Interviewer: A tyrosine, with its broad ring and hydroxyl tip, stands out on one helix of our target, an XRE-family helix-turn-helix transcriptional regulator from Granulicella. The binder is a nanobody, and we number each chain sequentially, without an antibody numbering scheme.

The target is: MNDLRKRNSHAKPHQDVSTRFGQRIKELRTQRNLTQVGMAREFGINRSYISQLERGRKSVSLNTIEILALGLKLSIAELLSGI

The starting nanobody is: QVQLQESGGGLVQPGGSLRLSCTASESDFIIYSTGWYRQISGKERELVARIIRIRNRADYSDSVKGRFTITRDNTKNTVYLQMNSLKRGDTAVYYCNAVGFDDDDKGDIWGQGTQVTVSS

A model of the two together, with the target as the first chain:
């Protein structure tokens, strides 16, 4: 029995910066009582994009960070706090 | 890729009203602003109105201030241009334009244009 999937189950997911950023965005969104759909409508960002972003699946540009900060009414520094 | 679907043009008498709409398809392209430009026959394309989506801030050319209103529908990916008190000088092809970002690349997308004709 040599199943690489079973052996890989011992590894915890690595929390790279994209994963930490996605967690930060989810935290900020839920604190404001926004659903992903609600955030999509308010920010003009595709809901699927927000879902992928929160799961750490997106490497965001500085322009995307600025749009998110503007929508959340934060500075870029405040948005990235604690990452 | 993101596409813009325009509607609402046509023929109207002076003093009349029209509403243009511009709907962006779903994509990973993040729209920063949406606007309307027009090209009057024999002239260069000029800005009519533009809305910065995240701040909901609208800018107008002087020639349309007080007559035209640009708005965004929060439930749809749609921007409207309400055109009131239309004049013969408003006759033009009107183009929707979206400026935004696809990953690191800034870009802008243009609609195909819709004819607005103000004539008695």
């Amino acid at each position: 029995m040599n199943d690489l999937r079973k052996r890989n189950s011992h590894a915890k997911p690595h929390q790279d910066v994209s994963t930490r950023f996605g967690q930060r965005i989810k935290e900020l969104r839920t604190q404001r009582n926004l659903t992903q759909v609600g955030m999509a409508r308010e920010f003009g960002i595709n809901r699927s994009y927000i879902s992928q972003l929160e799961r750490g699946r997106k490497s965001v540009s500085l322009n995307t960070i600025e749009i998110l900060a503007l929508g959340l009414k934060l500075s870029i520094a405040e948005l990235l706090s604690g990452i | 890729q993101v596409q813009l679907q325009e509607s609402g043009g046509g023929l109207v008498q002076p003093g009349g009203s029209l509403r243009l709409s511009c709907t962006a398809s779903e994509s990973d392209f993040i729209i920063y602003s949406t606007g309307w430009y027009r090209q009057i026959s024999g002239k260069e394309r000029e800005l009519v109105a533009r809305i910065i989506r995240i701040r909901n801030r609208a800018d107008y050319s002087d020639s349309v201030k007080g007559r035209f209103t640009i708005t965004r529908d929060n439930t749809k990916n749609t921007v409207y241009l309400q055109m009131n008190s239309l004049k013969r000088g408003d006759t033009a092809v009107y183009y929707c334009n979206a400026v935004g970002f696809d990953d690191d690349d800034k870009g802008d997308i243009w609609g195909q244009g819709t004819q607005v004709t103000v004539s008695s």

What kind of evidence do we have?

Designer: Every structure and binding effect here is predicted, and none is measured. The starting nanobody has no reliable modelled position on the target.

Interviewer: What does Phe29Asp do in the binder's CDR1 loop?

Designer: Phe29 has no dependable contacts to begin with. The mutant scores below the start and also lacks a settled pose, so contacts cannot explain the difference. The start remains the current lead.

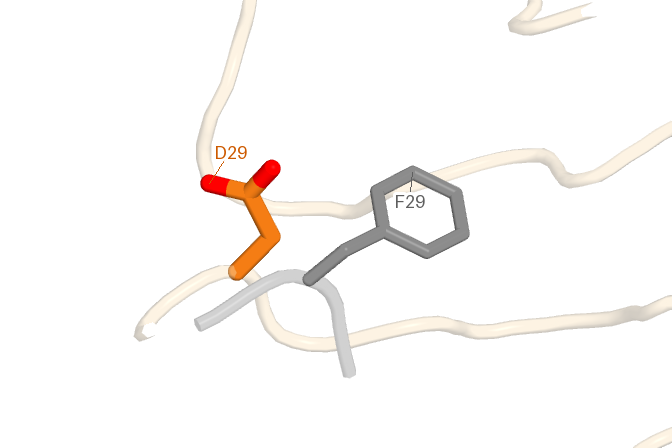
Phe29Asp, with no target residue near enough to draw; close-ups show old side chains in gray, new ones in orange and target residues in blue. Throughout, dashed lines are the polar contacts of just the one model drawn; the text counts only contacts that most of the models share.

Interviewer: And Asp28Trp + Arg53Val + Ile54Val + Gly100Val, across all three CDR loops?

Designer: These residues likewise have no established partners. The mutant scores far above the start and becomes the current lead, now with a credible pose. Val54 rests against the target's Phe43, Ile67 and Leu70. Trp28 only grazes the target's Asn46, Ser48 and Tyr49, Val53 brushes Glu42, Phe43 and Gly44, and Val100 makes no lasting contact. A compact greasy side chain plausibly suits that hydrophobic patch, but no single change can take the credit.

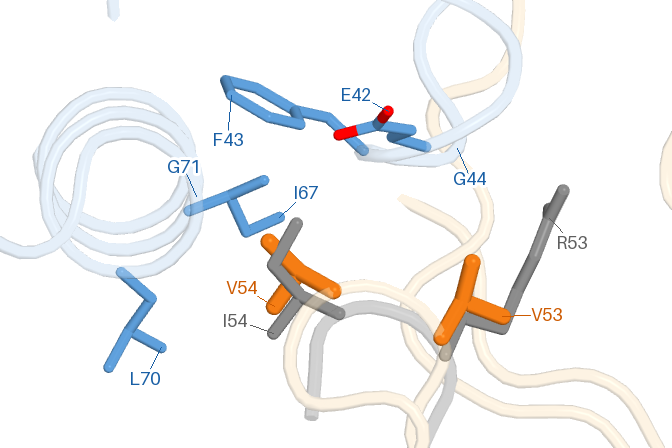
Ile54Val and Arg53Val, with target residues including Phe43, Gly44, Ile67 and Leu70.

Interviewer: How about Ser27Gly + Val54Tyr?

Designer: Ser27 in CDR1 has a backbone hydrogen bond with the target's Asn46, and Val54 in CDR2 occupies the hydrophobic patch. This pair scores far below the current lead, and the pose becomes uncertain. Tyrosine may be too bulky there, or glycine may loosen the loop.

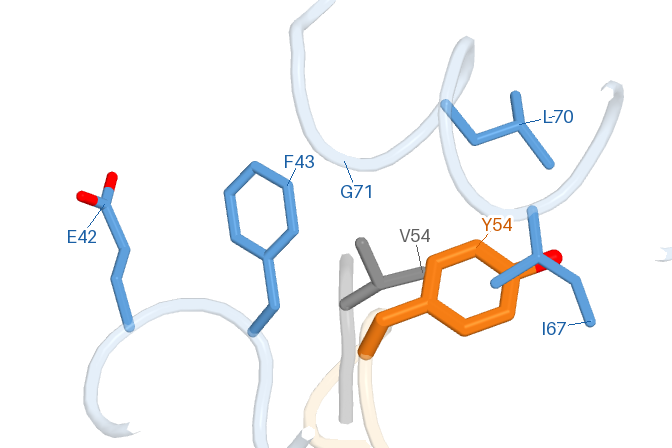
Val54Tyr beside the target's Phe43, Ile67 and Leu70.

Interviewer: What happens with Ile30Leu + Asp103Phe?

Designer: Ile30 in CDR1 lies against the target's Ile45, Tyr49 and Thr64. Asp103 in CDR3 hydrogen-bonds to that tyrosine and forms a salt bridge with the target's Lys58. The mutant scores far below the current lead, without a trustworthy pose. Phenylalanine cannot pair with a charge, and leucine branches differently from isoleucine, so either could be responsible.

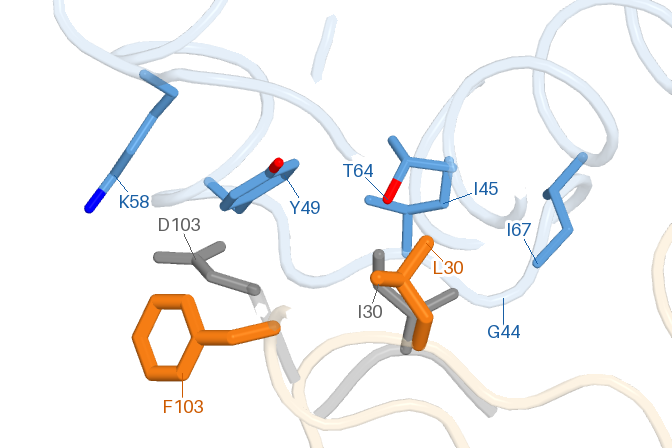
Ile30Leu and Asp103Phe, with the target's Ile45, Tyr49, Lys58 and Thr64.

Interviewer: And Ile30Phe by itself?

Designer: It replaces the same isoleucine against the target's Ile45, Tyr49 and Thr64. Alone, it scores far below the current lead and leaves no clear docking position. Both residues are hydrophobic, so I infer that shape matters here, and that a large flat ring fits poorly.

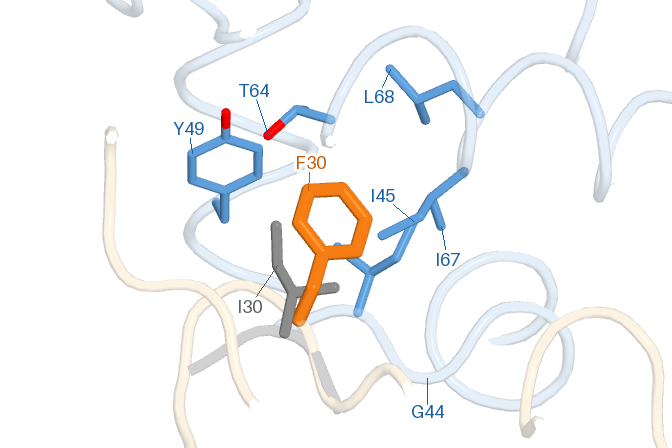
Ile30Phe among the target's Ile45, Tyr49, Thr64 and Ile67.

Interviewer: Where does Ser33Ile + Arg55Leu land?

Designer: Ser33 in CDR1 has no regular contact, while Arg55 in CDR2 leans on the target's Leu70. Together the changes score above the current lead, and both carry forward. Leu55 keeps the Leu70 contact, and Ile33 stays off the target. Leucine is probably a more natural neighbour for another leucine than charged arginine is, though Ile33 could help by shaping its loop.

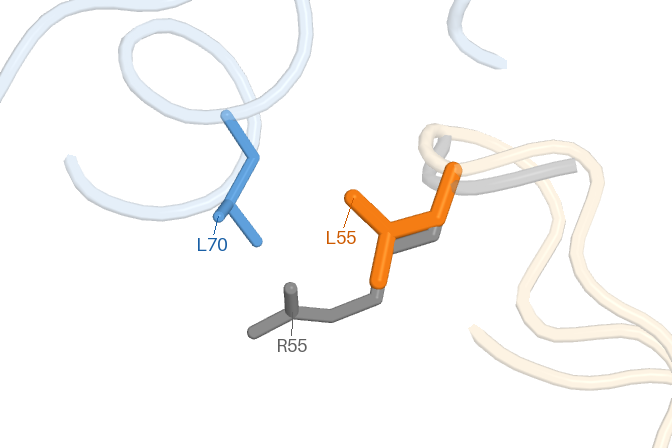
Arg55Leu next to the target's Leu70.

Interviewer: What about Val54Tyr alone?

Designer: Val54 still sits against the target's Phe43, Ile67 and Leu70. The mutant scores far below the current lead, with no dependable pose. So tyrosine is enough to do the damage without a change at position 27, probably because its ring and hydroxyl need more room than this spot offers.

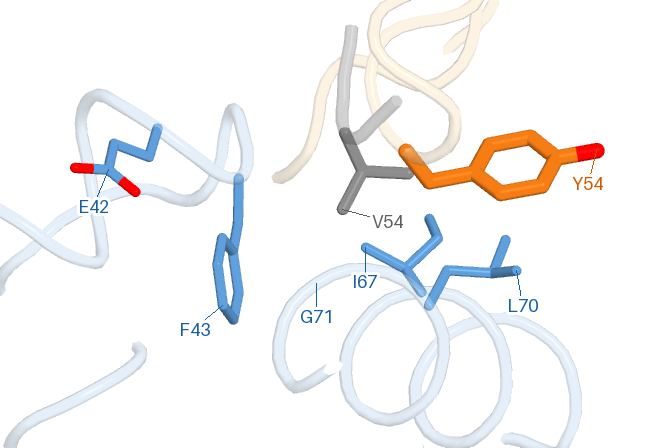
Val54Tyr laid onto the earlier design's pose, near the target's Phe43, Ile67 and Leu70.

Interviewer: How does Ile30Asn + Val54Leu fare?

Designer: In the current lead, Ile30 touches the target's Ile45, Thr64 and Ile67, and Val54 holds its usual patch. Changing both scores far below that design, and the pose is unresolved. Asparagine brings a polar amide to a largely greasy surface, while leucine reaches farther than valine. Either might disrupt the fit.

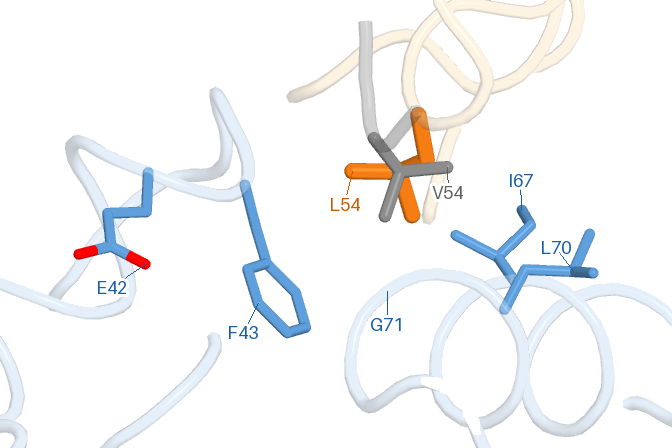
Val54Leu, with the target's Phe43, Ile67 and Leu70.

Interviewer: What does Phe29Leu do?

Designer: Phe29 only skims the target's Gly44 and Asn46. The mutant scores about level with the current lead, which stays in place. Leu29 makes a backbone-to-backbone hydrogen bond with the target's Asn46 and rests on Tyr49. Those new contacts evidently do not guarantee stronger predicted binding.

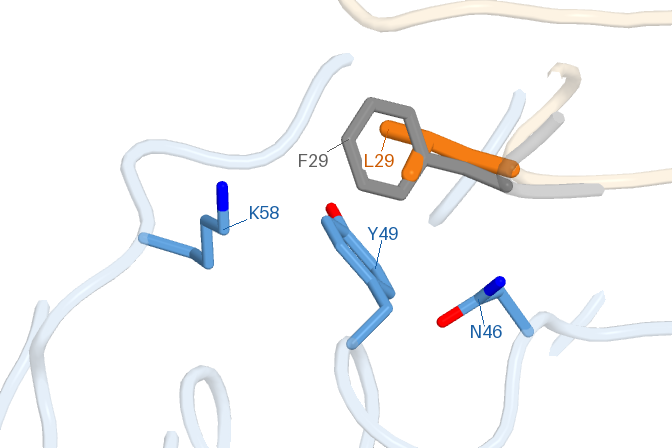
Phe29Leu near the target's Asn46, Tyr49 and Lys58.

Interviewer: And Phe101Leu + Asp103Ile, both in CDR3?

Designer: Phe101 lies on the target's Asn63 and Ile67, and Asp103 pairs with Lys58. This one scores far below the current lead and has no convincing pose. It gives up both a broad aromatic surface and a complementary charge, and I cannot tell which loss matters more.

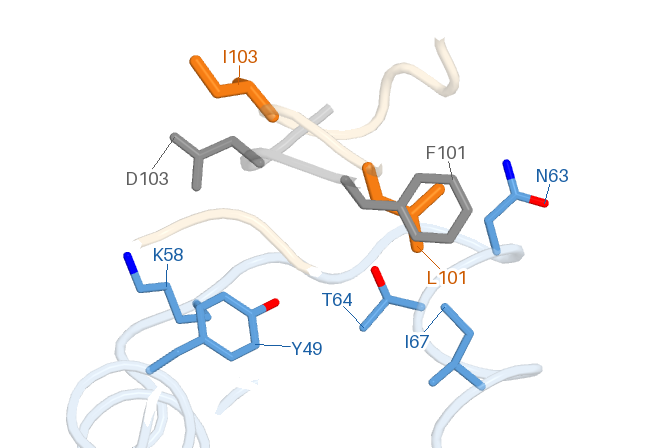
Phe101Leu and Asp103Ile, with the target's Tyr49, Lys58, Asn63 and Ile67.

Interviewer: What comes of Tyr32Trp + Val53Ser + Leu55Tyr + Asp103Asn?

Designer: Tyr32 in CDR1 contacts the target's Ile67, Val53 brushes Glu42 through Gly44, Leu55 meets Leu70, and Asp103 has its salt bridge. The combination scores far below the current lead, and no reliable pose remains. Larger rings could crowd the target's helix, and asparagine lacks the negative charge. Every mutant replacing Asp103 so far fares poorly, but each carries other changes too.

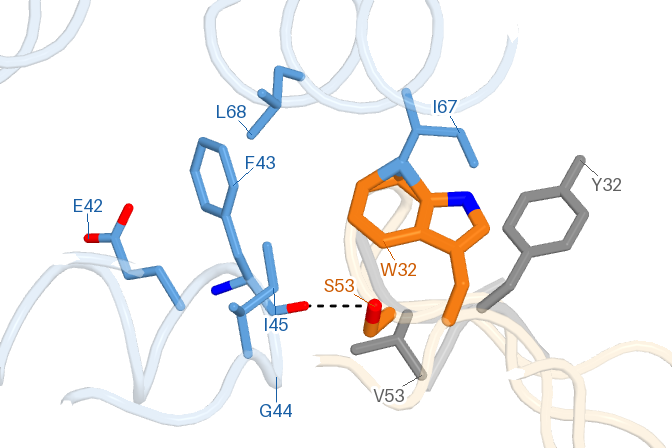
Tyr32Trp and Val53Ser, with target residues including Glu42, Phe43, Gly44 and Ile67.

Interviewer: What about Phe29Asp on this background?

Designer: Phe29 still makes only glancing contact with the target's Gly44 and Asn46. This time the change scores above the current lead and is kept. Asp29 forms the backbone hydrogen bond with the target's Asn46 and sits on Tyr49, while the binder's Asp104 gains contact with the target's Ser61. Leucine makes the same contacts at position 29, so they alone cannot explain the gain. The target's nearby Lys58 might favor a negative charge, though Asp29 shows no salt bridge. The same change hurts the starting design, so its value seems to depend on the surrounding interface.

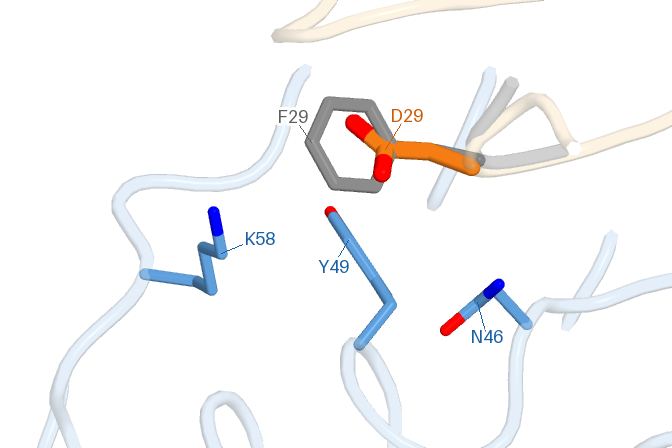
Phe29Asp near the target's Asn46, Tyr49 and Lys58.

Interviewer: How does Ile31Tyr + Asp104Asn do?

Designer: Ile31 in CDR1 bonds backbone to backbone with the target's Gly44. Asp104 in CDR3 touches the target's Ser61 and hydrogen-bonds to Thr64. The pair scores far below the current lead, leaving the pose in doubt. Tyrosine retains the backbone atoms but might shift them, and asparagine alters both charge and hydrogen bonding.

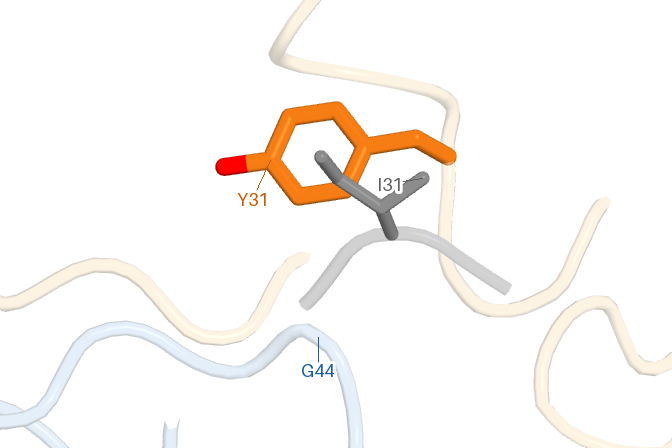
Ile31Tyr beside the target's Gly44.

Interviewer: And Thr34Val?

Designer: Thr34 in CDR1 has no persistent contact with the target. The mutant scores above the current lead and takes its place. Val34 stays away from the target too, but the binder's Ser27 picks up a hydrogen bond to the target's Asn46. Swapping a hydroxyl for a methyl may improve the nanobody's internal packing and so position the loop.

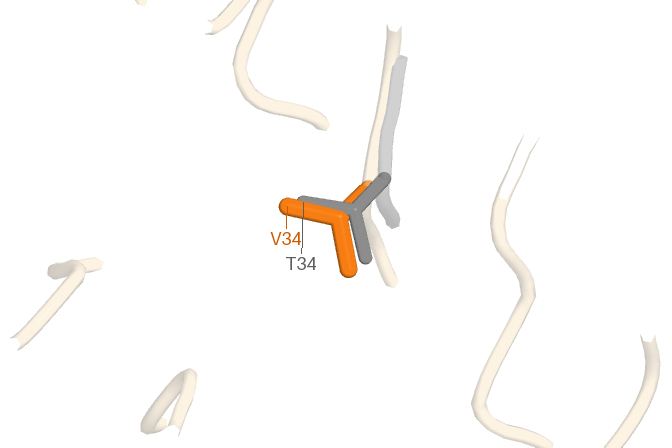
Thr34Val, with no target residue close enough to draw.

Interviewer: What happens with Ser27Arg + Asp29Asn + Tyr32Asp + Phe101Gly?

Designer: Ser27 and Asp29 both bond to the target's Asn46, and Asp29 also touches Tyr49. Tyr32 and Phe101 share the target's Ile67, with Phe101 reaching Asn63 as well. The mutant scores far below the current lead and has no secure pose. Stripping both rings from Ile67 is a plausible cause, although the changes near Asn46 may contribute.

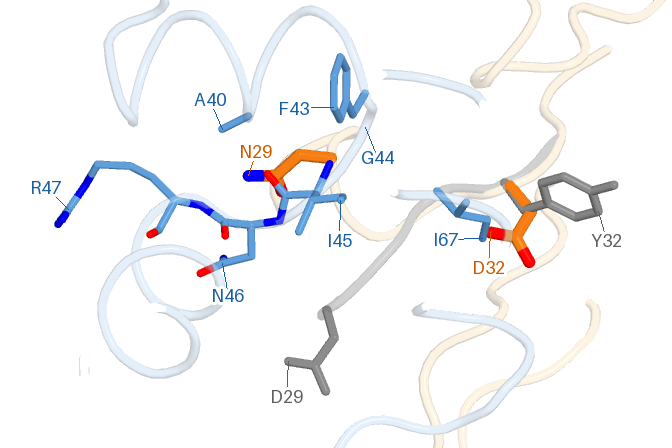
Asp29Asn and Tyr32Asp laid onto the earlier design's pose, with target residues including Gly44, Asn46 and Ile67.

Interviewer: And Ile31Gln + Leu55Phe?

Designer: Ile31 supplies the backbone bond to the target's Gly44, and Leu55 rests on Leu70. The result scores far below the current lead, and the nanobody docks differently. Gln31 merely grazes Gly44, while Phe55 spreads over the target's Ile67, Leu70 and Gly71. That wider contact may come at the expense of the backbone pairing, but either change could drive the shift.

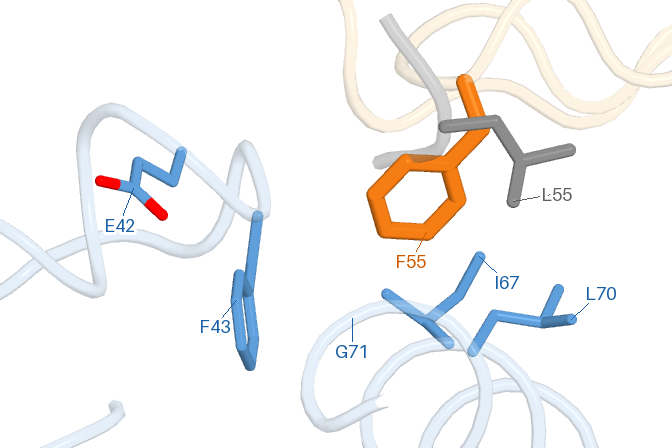
Leu55Phe near the target's Ile67, Leu70 and Gly71.

Interviewer: Which design comes out best overall?

Designer: The one carrying Asp28Trp + Phe29Asp + Ser33Ile + Thr34Val + Arg53Val + Ile54Val + Arg55Leu + Gly100Val. It scores far above the start, with a confidently predicted interface.

Its sequence is: QVQLQESGGGLVQPGGSLRLSCTASESWDIIYIVGWYRQISGKERELVARIIVVLNRADYSDSVKGRFTITRDNTKNTVYLQMNSLKRGDTAVYYCNAVVFDDDDKGDIWGQGTQVTVSS

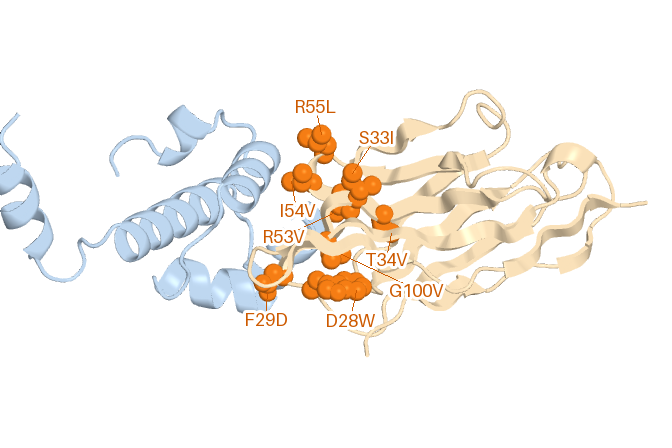
The final complex, with the target pale blue, the binder pale orange and side chains that differ from the start as orange spheres.

Interviewer: So what does this target want from a binder?

Designer: The predictions favor close-fitting hydrophobic side chains around the target's Phe43, Ile45, Ile67 and Leu70. On the binder, that means isoleucine at 30, small valine at 54 and leucine at 55, with the rings of Tyr32 and Phe101 covering the target's Ile67.

Polar contacts border this patch. The backbones of the binder's Ile31 and Asp29 pair with the target's Gly44 and Asn46, Ser27 also bonds to Asn46, and Asp29 rests on Tyr49. The binder's Asp104 meets the target's Ser61, while framework residues Arg72, Asn74 and Thr75 gather at the target's Arg41. Valine is favored at binder position 34, apparently as indirect support. Asp103 seems worth keeping, though its salt bridge appears in earlier leads and is not among the final contacts.

The clearest things to avoid are phenylalanine at 30 and tyrosine at 54, each sufficient to undo the modelled pose. Replacing Ile31, Tyr32, Phe101 or the CDR3 aspartates at 103 and 104 also looks risky, though that evidence comes only from combined changes.